The target was a TerB family tellurite resistance protein from Maricaulaceae.

Target sequence: MFDSLKKFFTGSPVPTPKRPTPQEAAAALLVEAALTDGVYADVEAVQIKALLAKSFELSDDDAQALLAVGEDYAETAVDHFKFTETVKFGLPHDQRLTLLEHLWRVAMADGEHCAYEEAMIRKITPLLGLDDHDSAAARQRARMSKP

Starting binder sequence: DSIRFTKVLKGSNSVLIVDADENGNITAKFYVPSKRKIEKLRESGELEEMKKRERDFLNRALKAIKKDGFELISEREYYSPSGRLIKEFLFKLQ

Co-folded model of the target and the binder:
Amino acid sequence: MFDSLKKFFTGSPVPTPKRPTPQEAAAALLVEAALTDGVYADVEAVQIKALLAKSFELSDDDAQALLAVGEDYAETAVDHFKFTETVKFGLPHDQRLTLLEHLWRVAMADGEHCAYEEAMIRKITPLLGLDDHDSAAARQRARMSKP
Amino acid sequence: DSIRFTKVLKGSNSVLIVDADENGNITAKFYVPSKRKIEKLRESGELEEMKKRERDFLNRALKAIKKDGFELISEREYYSPSGRLIKEFLFKLQ
């Protein structure tokens, strides 16, 4: 089954069960953070794409594909818990730290963040297998990056 | 369990996501380029060429699905949270 469809997708990633990969879960978390801020538009999507491309060493096209899948998961998700678990057990520690920095960058994208966004990131941090020191360092790195 | 196929149209930001479930249902979602990408293509004079490539790309994908025995049930368009146009096609196995 799917003989013609598989031929059309030749050269693309192998078809997978519809469960997020660790990179897709990371993308979904970033999209969810931007949605929680209440301002998720083309500018925020371009920012997230750039962060994914750098973090996972992806071409622009592959980062765009990853973002689209992350948006789909974030739009249809009932429970954020699955994304954090996938990241915790599927990404190495350094990439989880980078994701935490990116979550702070997304939260600060419009130059301000509120207690609600802070509380969300503090709730996510332990679910990624990271601690308060990791979150504070990631927040500082996010501040030191461009606006 | 569902199976997901993903492919990007090189150079365009367009993404096709095809989900196939065990009940003979297929959902194909085609994400058109972002508004920012469309404006860049317009400024460089490449927009109409890219639209043609997108139509050809999507038509080949839909044709492949039909060739595998699936019939188009419905289609709709809506916008993603980031404002990208999504063309969604639902298929059922004959």

All structures and binding outcomes described here are computational predictions, and none was measured in an assay.

## Candidate 1: K7→R + D68→W

In the K7→R + D68→W variant, predicted binding was much weaker than in the starting design, which remained the reference. Binder D68, in helix 2, had hydrogen-bonded to the backbone of target D3, S4 and L5 and to the S4 side chain. Tryptophan lay against S4 and L5 but kept none of these bonds. In strand 1, R7 exchanged a hydrogen bond to the target F8 backbone for one to T10. Losing the aspartate network was a plausible cause, although neither replacement was tested alone.

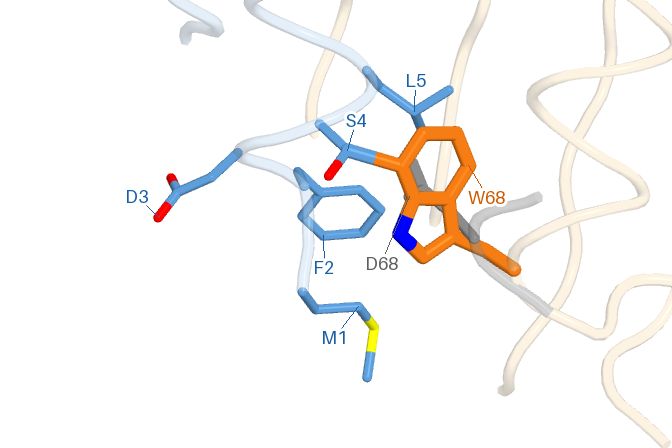
D68→W beside target residues M1 to L5, with the old side chain in gray, the new one in orange and the target's residues in blue. Only one of the repeated predictions is pictured each time, with dashes for its possible hydrogen bonds; a bond that most other predictions lack is treated as absent in the text.

## Candidate 2: A61→L + P81→F

A61→L + P81→F yielded a binder predicted to grip the target about as firmly as the reference, which was kept. In helix 2, leucine touched target F8 as alanine had. At loop position 81, phenylalanine retained contact with target Y40 and E75 and added L35 and A74. Binder K7 and G11 lost their hydrogen bonds to the target, possibly offsetting the added contact.

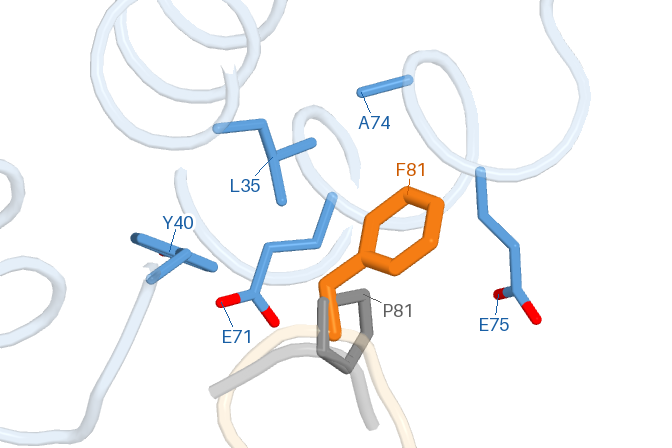
P81→F with target L35, Y40, E71, A74 and E75.

## Candidate 3: I26→K + R36→L

In the I26→K + R36→L variant, the modelled hold on the target was weaker, and the reference stood. Binder R36, in helix 1, had formed a salt bridge with target D42; leucine instead rested against D42 and bonded to it through the backbone. In strand 3, I26 had only grazed target F2, whereas lysine lay against target L5. The lost charge pair or the new charge beside a hydrophobic patch could have been responsible.

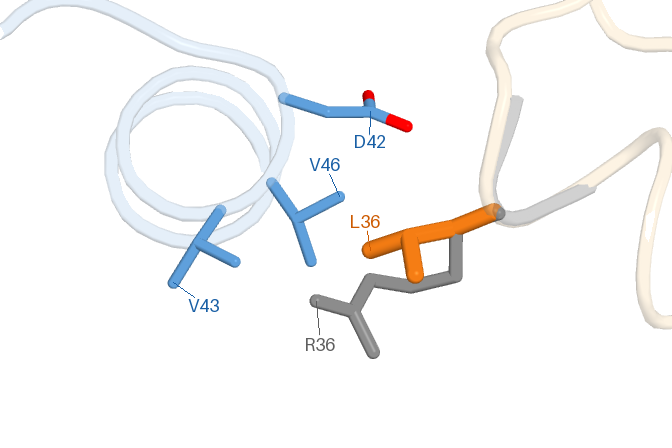
R36→L with target D42, V43 and V46.

## Candidate 4: T6→V

In the T6→V variant, binding was predicted to be stronger than in the reference. Binder T6, in strand 1, had made only glancing contact with target F9, S12, P13, A65 and V69, whereas valine settled against V69. Valine has nearly the shape of threonine, with a methyl in place of the hydroxyl, and probably suited this largely nonpolar spot better. This candidate became the reference.

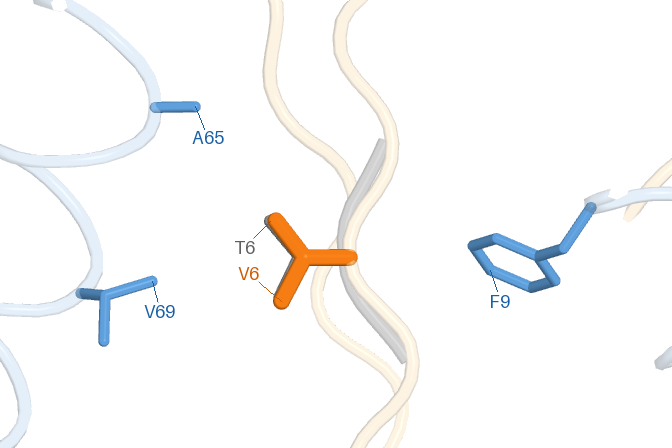
T6→V with target F9, A65 and V69.

## Candidate 5: R4→Q

R4→Q yielded a binder predicted to grip the target far less firmly, and it was discarded. Binder R4, in strand 1, had formed a salt bridge with target D72, lain along target K18 despite their like charges, and paired its backbone with that of target T16. The variant could not be placed reliably on the target. Glutamine is shorter and neutral, so this single replacement suggested that the reach and charge of arginine helped anchor the strand.

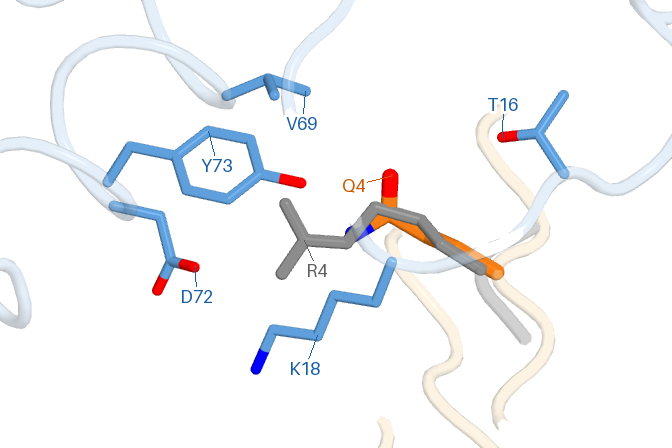
R4→Q, with the variant overlaid on the earlier design's pose, near target T16, K18, V69, D72 and Y73.

## Candidate 6: K29→N + D68→S

In the K29→N + D68→S variant, the predicted hold was much weaker, leaving the reference unchanged. Binder K29, in strand 3, had formed a salt bridge with target D72, and D68 had secured the target's N-terminal segment. No dependable binding arrangement emerged. Asparagine cannot form a salt bridge, and serine is too short to copy the aspartate's bonding pattern, so either change may have been costly.

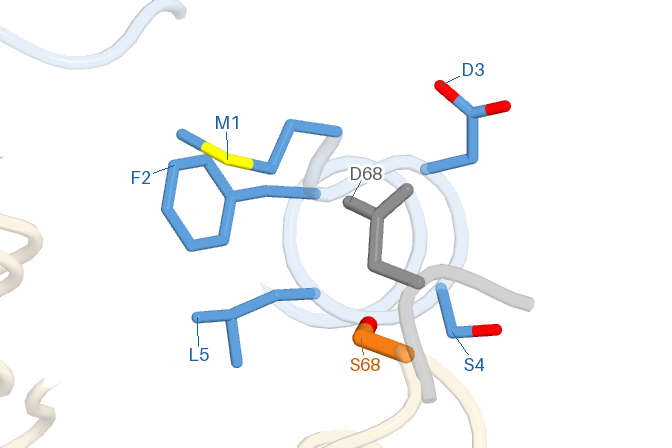
D68→S beside target residues M1 to L5.

## Candidate 7: N13→D + Y78→R

In the N13→D + Y78→R variant, computed binding was stronger than in the reference. Binder Y78, in strand 4, had had no consistent partner, whereas arginine formed a salt bridge with target E75. At loop position 13, aspartate stayed against target Q64 but gave up the asparagine's hydrogen bonds to target D60 and D61. The new charge pair seemed the likelier source of the gain, though it was not isolated. Both replacements were carried forward.

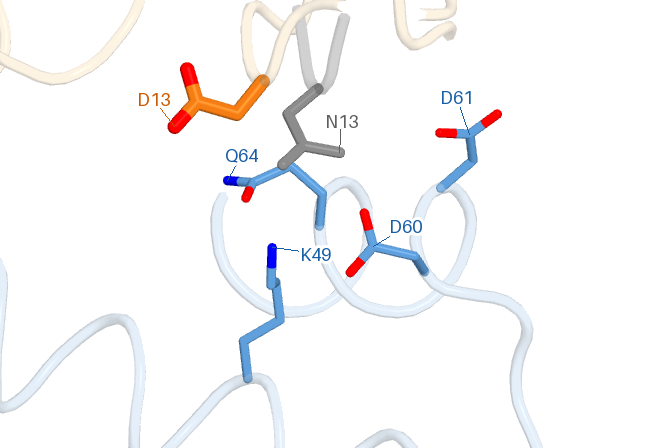
N13→D with target K49, D60, D61 and Q64.

## Candidate 8: D13→L + L93→F

D13→L + L93→F yielded a binder expected to grip the target far less firmly than the reference, and it was dropped. Binder D13 had rested on target Q64, while leucine merely brushed Q64 and D60, polar neighbours that offer little to a hydrophobic side chain. Position 93, in strand 5, had no lasting target contact with either residue. These small differences did not explain so large a decline.

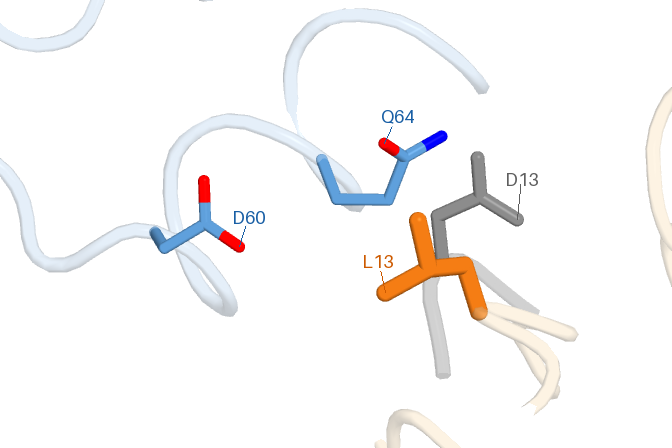
D13→L with target D60 and Q64.

## Candidate 9: F57→Y + P81→F

In the F57→Y + P81→F variant, the modelled hold was much weaker, so the reference was retained. In helix 2, tyrosine contacted target F8 as phenylalanine had. Binder F81 kept target L35, Y40 and E75, gained a backbone hydrogen bond to E75 and lost E71. Elsewhere, binder V15 withdrew from target Q64 and A65. Because P81→F had been tolerated in candidate 2, suspicion fell on the tyrosine hydroxyl, although the backgrounds differed.

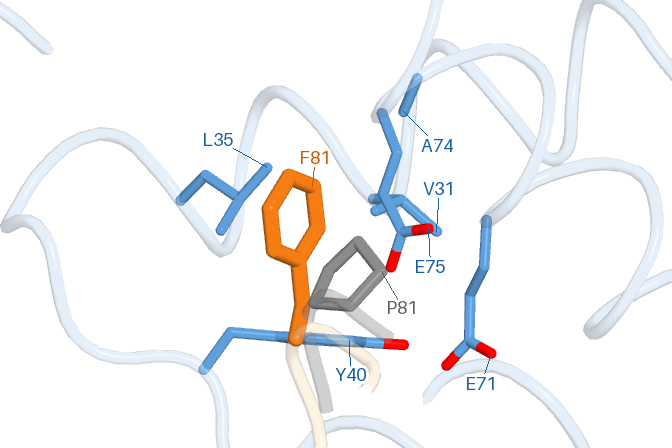
P81→F with target V31, L35, Y40, E71, A74 and E75.

## Candidate 10: F57→S + K67→L

In the F57→S + K67→L variant, predicted binding was weaker than in the reference, and neither replacement was kept. Both lay in helix 2, where F57 had met target F8 and K67 had met target S4. Serine and leucine scarcely reached these partners. The shorter side chains probably covered the target's N-terminal helix less well.

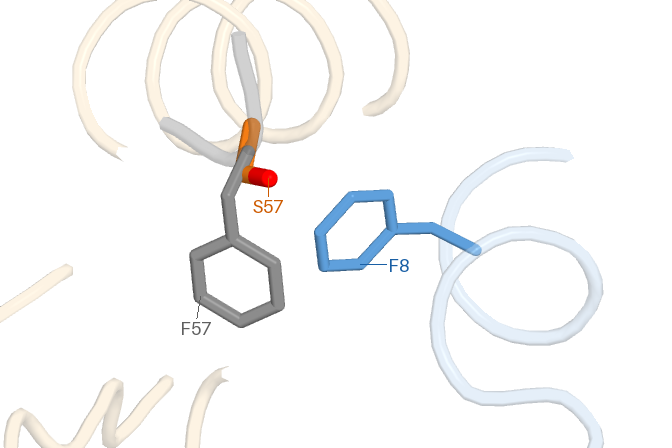
F57→S with target F8.

## Candidate 11: D1→A + F57→Y

D1→A + F57→Y yielded a binder predicted to grip the target much less firmly, and the reference stood. Binder position 1 had no stable target contact before or after. Y57 still touched target F8, but binder V6 lost target V69, V15 lost target A65, and K7 lost its hydrogen bond to the target F8 backbone. A second large decline with tyrosine suggested that its hydroxyl fitted poorly here, though it was never tested alone.

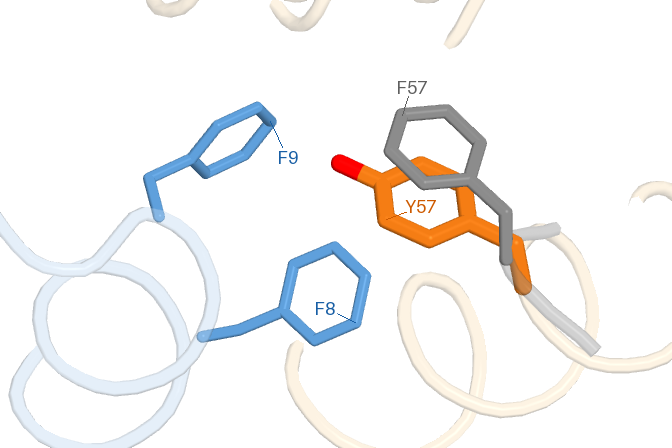
F57→Y with target F8 and F9.

## Candidate 12: F57→V + A64→V

In the F57→V + A64→V variant, the computed hold was weaker, and the candidate was set aside. V57 made only marginal contact with target F8. Further along helix 2, V64 extended the alanine's contact with target S4 to L5 and F8, while binder V6 lost target V69 and L16 lost F8. Added bulk at 64 apparently did not make up for removing the ring at 57, and may itself have shifted the fit.

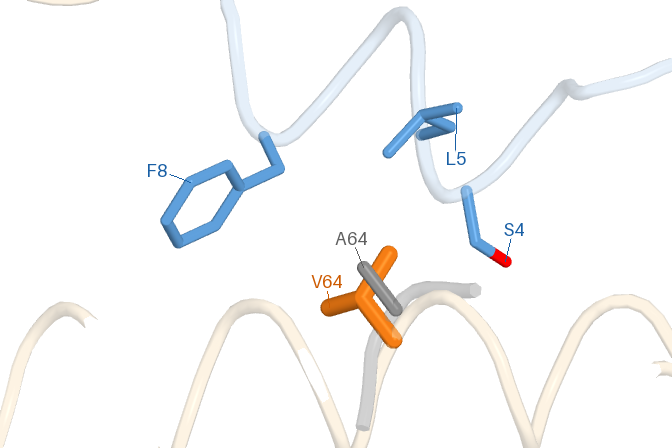
A64→V with target S4, L5 and F8.

## Candidate 13: K10→R + R84→P

In the K10→R + R84→P variant, predicted binding was about as strong as in the reference, which was kept. At loop position 10, arginine only skimmed target D61, as lysine had. In strand 5, proline removed a faint contact with target Q64. Binder D13 gained a salt bridge with target K49 but also approached the like-charged D60. Both replaced positions appeared peripheral.

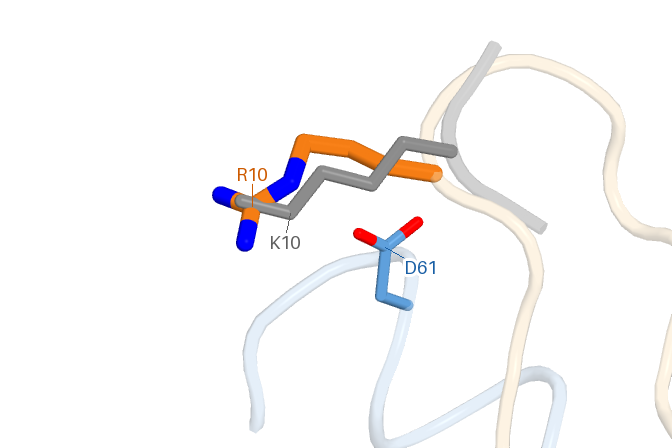
K10→R with target D61.

## Candidate 14: R4→H + I26→E

R4→H + I26→E yielded a binder predicted to grip the target far less firmly, and it was not retained. Histidine, shorter than arginine and mostly neutral, touched target V69 but lost the salt bridge with target D72. Binder I26 had rested against target F2, whereas glutamate hardly met F2 or L5. The result agreed with a need for arginine at 4, although a charge near the hydrophobic patch may have contributed.

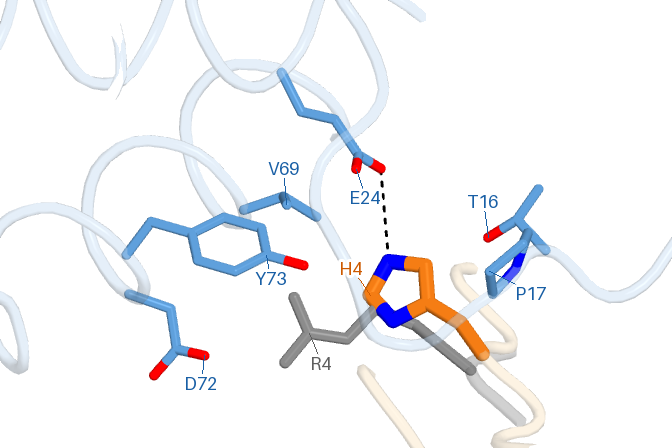
R4→H with target T16, P17, E24, V69, D72 and Y73.

## Candidate 15: Y31→G + R36→Y

In the Y31→G + R36→Y variant, the predicted hold was stronger, and this candidate became the reference. Binder R36 had by now only grazed target D42, V43 and V46. Tyrosine lay against D42 and V46, and the backbones of binder K35 and Y36 both bonded to D42. In strand 3, glycine removed slight contacts with target A68, E71 and D72. The same backbone bonds had appeared in candidate 3, so the ring's reach to V46 or the removal of Y31 seemed a better explanation.

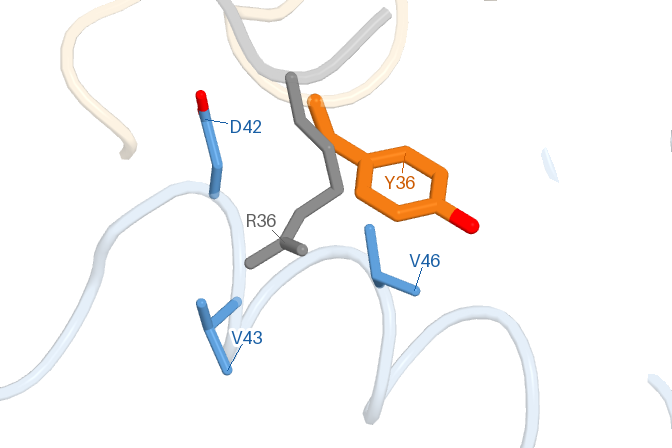
R36→Y with target D42, V43 and V46.

## Candidate 16: R4→L + A64→I

In the R4→L + A64→I variant, modelled binding was much weaker than in the reference, which was retained. Binder R4 had paired with target D72, and A64 had sat against target S4. The variant's position on the target was too uncertain to assign contacts. Leucine could not supply the salt bridge, in keeping with the other replacements at 4, and isoleucine may also have crowded the target's N-terminal helix.

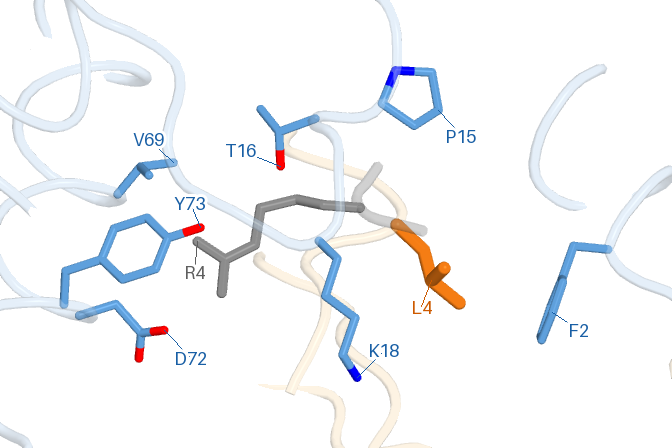
R4→L with target F2, P15, T16, K18, V69, D72 and Y73.

## Candidate 17: V8→R

V8→R yielded a binder predicted to grip the target far less firmly, and it was discarded. Binder V8, in strand 1, had nestled against target D61, Q64 and A65. Arginine formed a salt bridge with D61 but lost the other two, while binder V6 lost target A65 and I17 lost target A68. The long side chain probably disturbed the close fit of the sheet, at a cost the new charge pair did not repay.

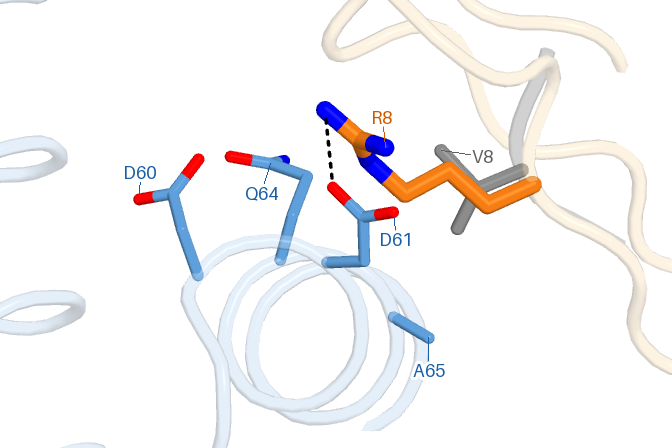
V8→R with target D60, D61, Q64 and A65.

## Final design and target preferences

Candidate 15 was the best design overall, carrying T6→V + N13→D + Y31→G + R36→Y + Y78→R. It was predicted to bind far more strongly than the starting design, and its interface was modelled with confidence.

Final binder sequence: DSIRFVKVLKGSDSVLIVDADENGNITAKFGVPSKYKIEKLRESGELEEMKKRERDFLNRALKAIKKDGFELISERERYSPSGRLIKEFLFKLQ

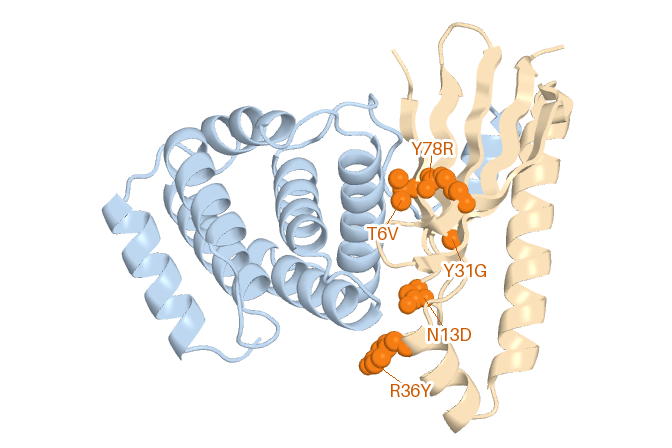
The whole final complex, with the target in pale blue, the binder in pale orange and the side chains that differ from the start as orange spheres.

The predictions favored a binder that cradled the target's N-terminal segment. Binder F5, L16, V18, I26, F57 and F70 provided hydrophobic cover for target F2, L5, F8 and F9, while D68 supplied a carboxylate to the backbone of target D3 to L5. Binder S2 and R4 paired their backbones with target K18 and T16.

Against the target helix bearing A65, A68 and V69, the predictions favored compact nonpolar side chains: binder V6, V8, V15 and I17. Further along, target D72 and E75 were met by positive charges from binder R4, K29 and R78. Binder Y36 added aromatic contact with target D42 and V46. Single replacements supported the choices at 4, 6 and 8; the other preferences rested on paired replacements or modelled contacts.

The predictions argued most directly against removing arginine at binder position 4 or forcing a long, charged side chain into position 8. Less conclusively, they disfavored replacing D68 or K29, exchanging F57 for tyrosine or a smaller residue, and adding charge at 26 or bulk at 64.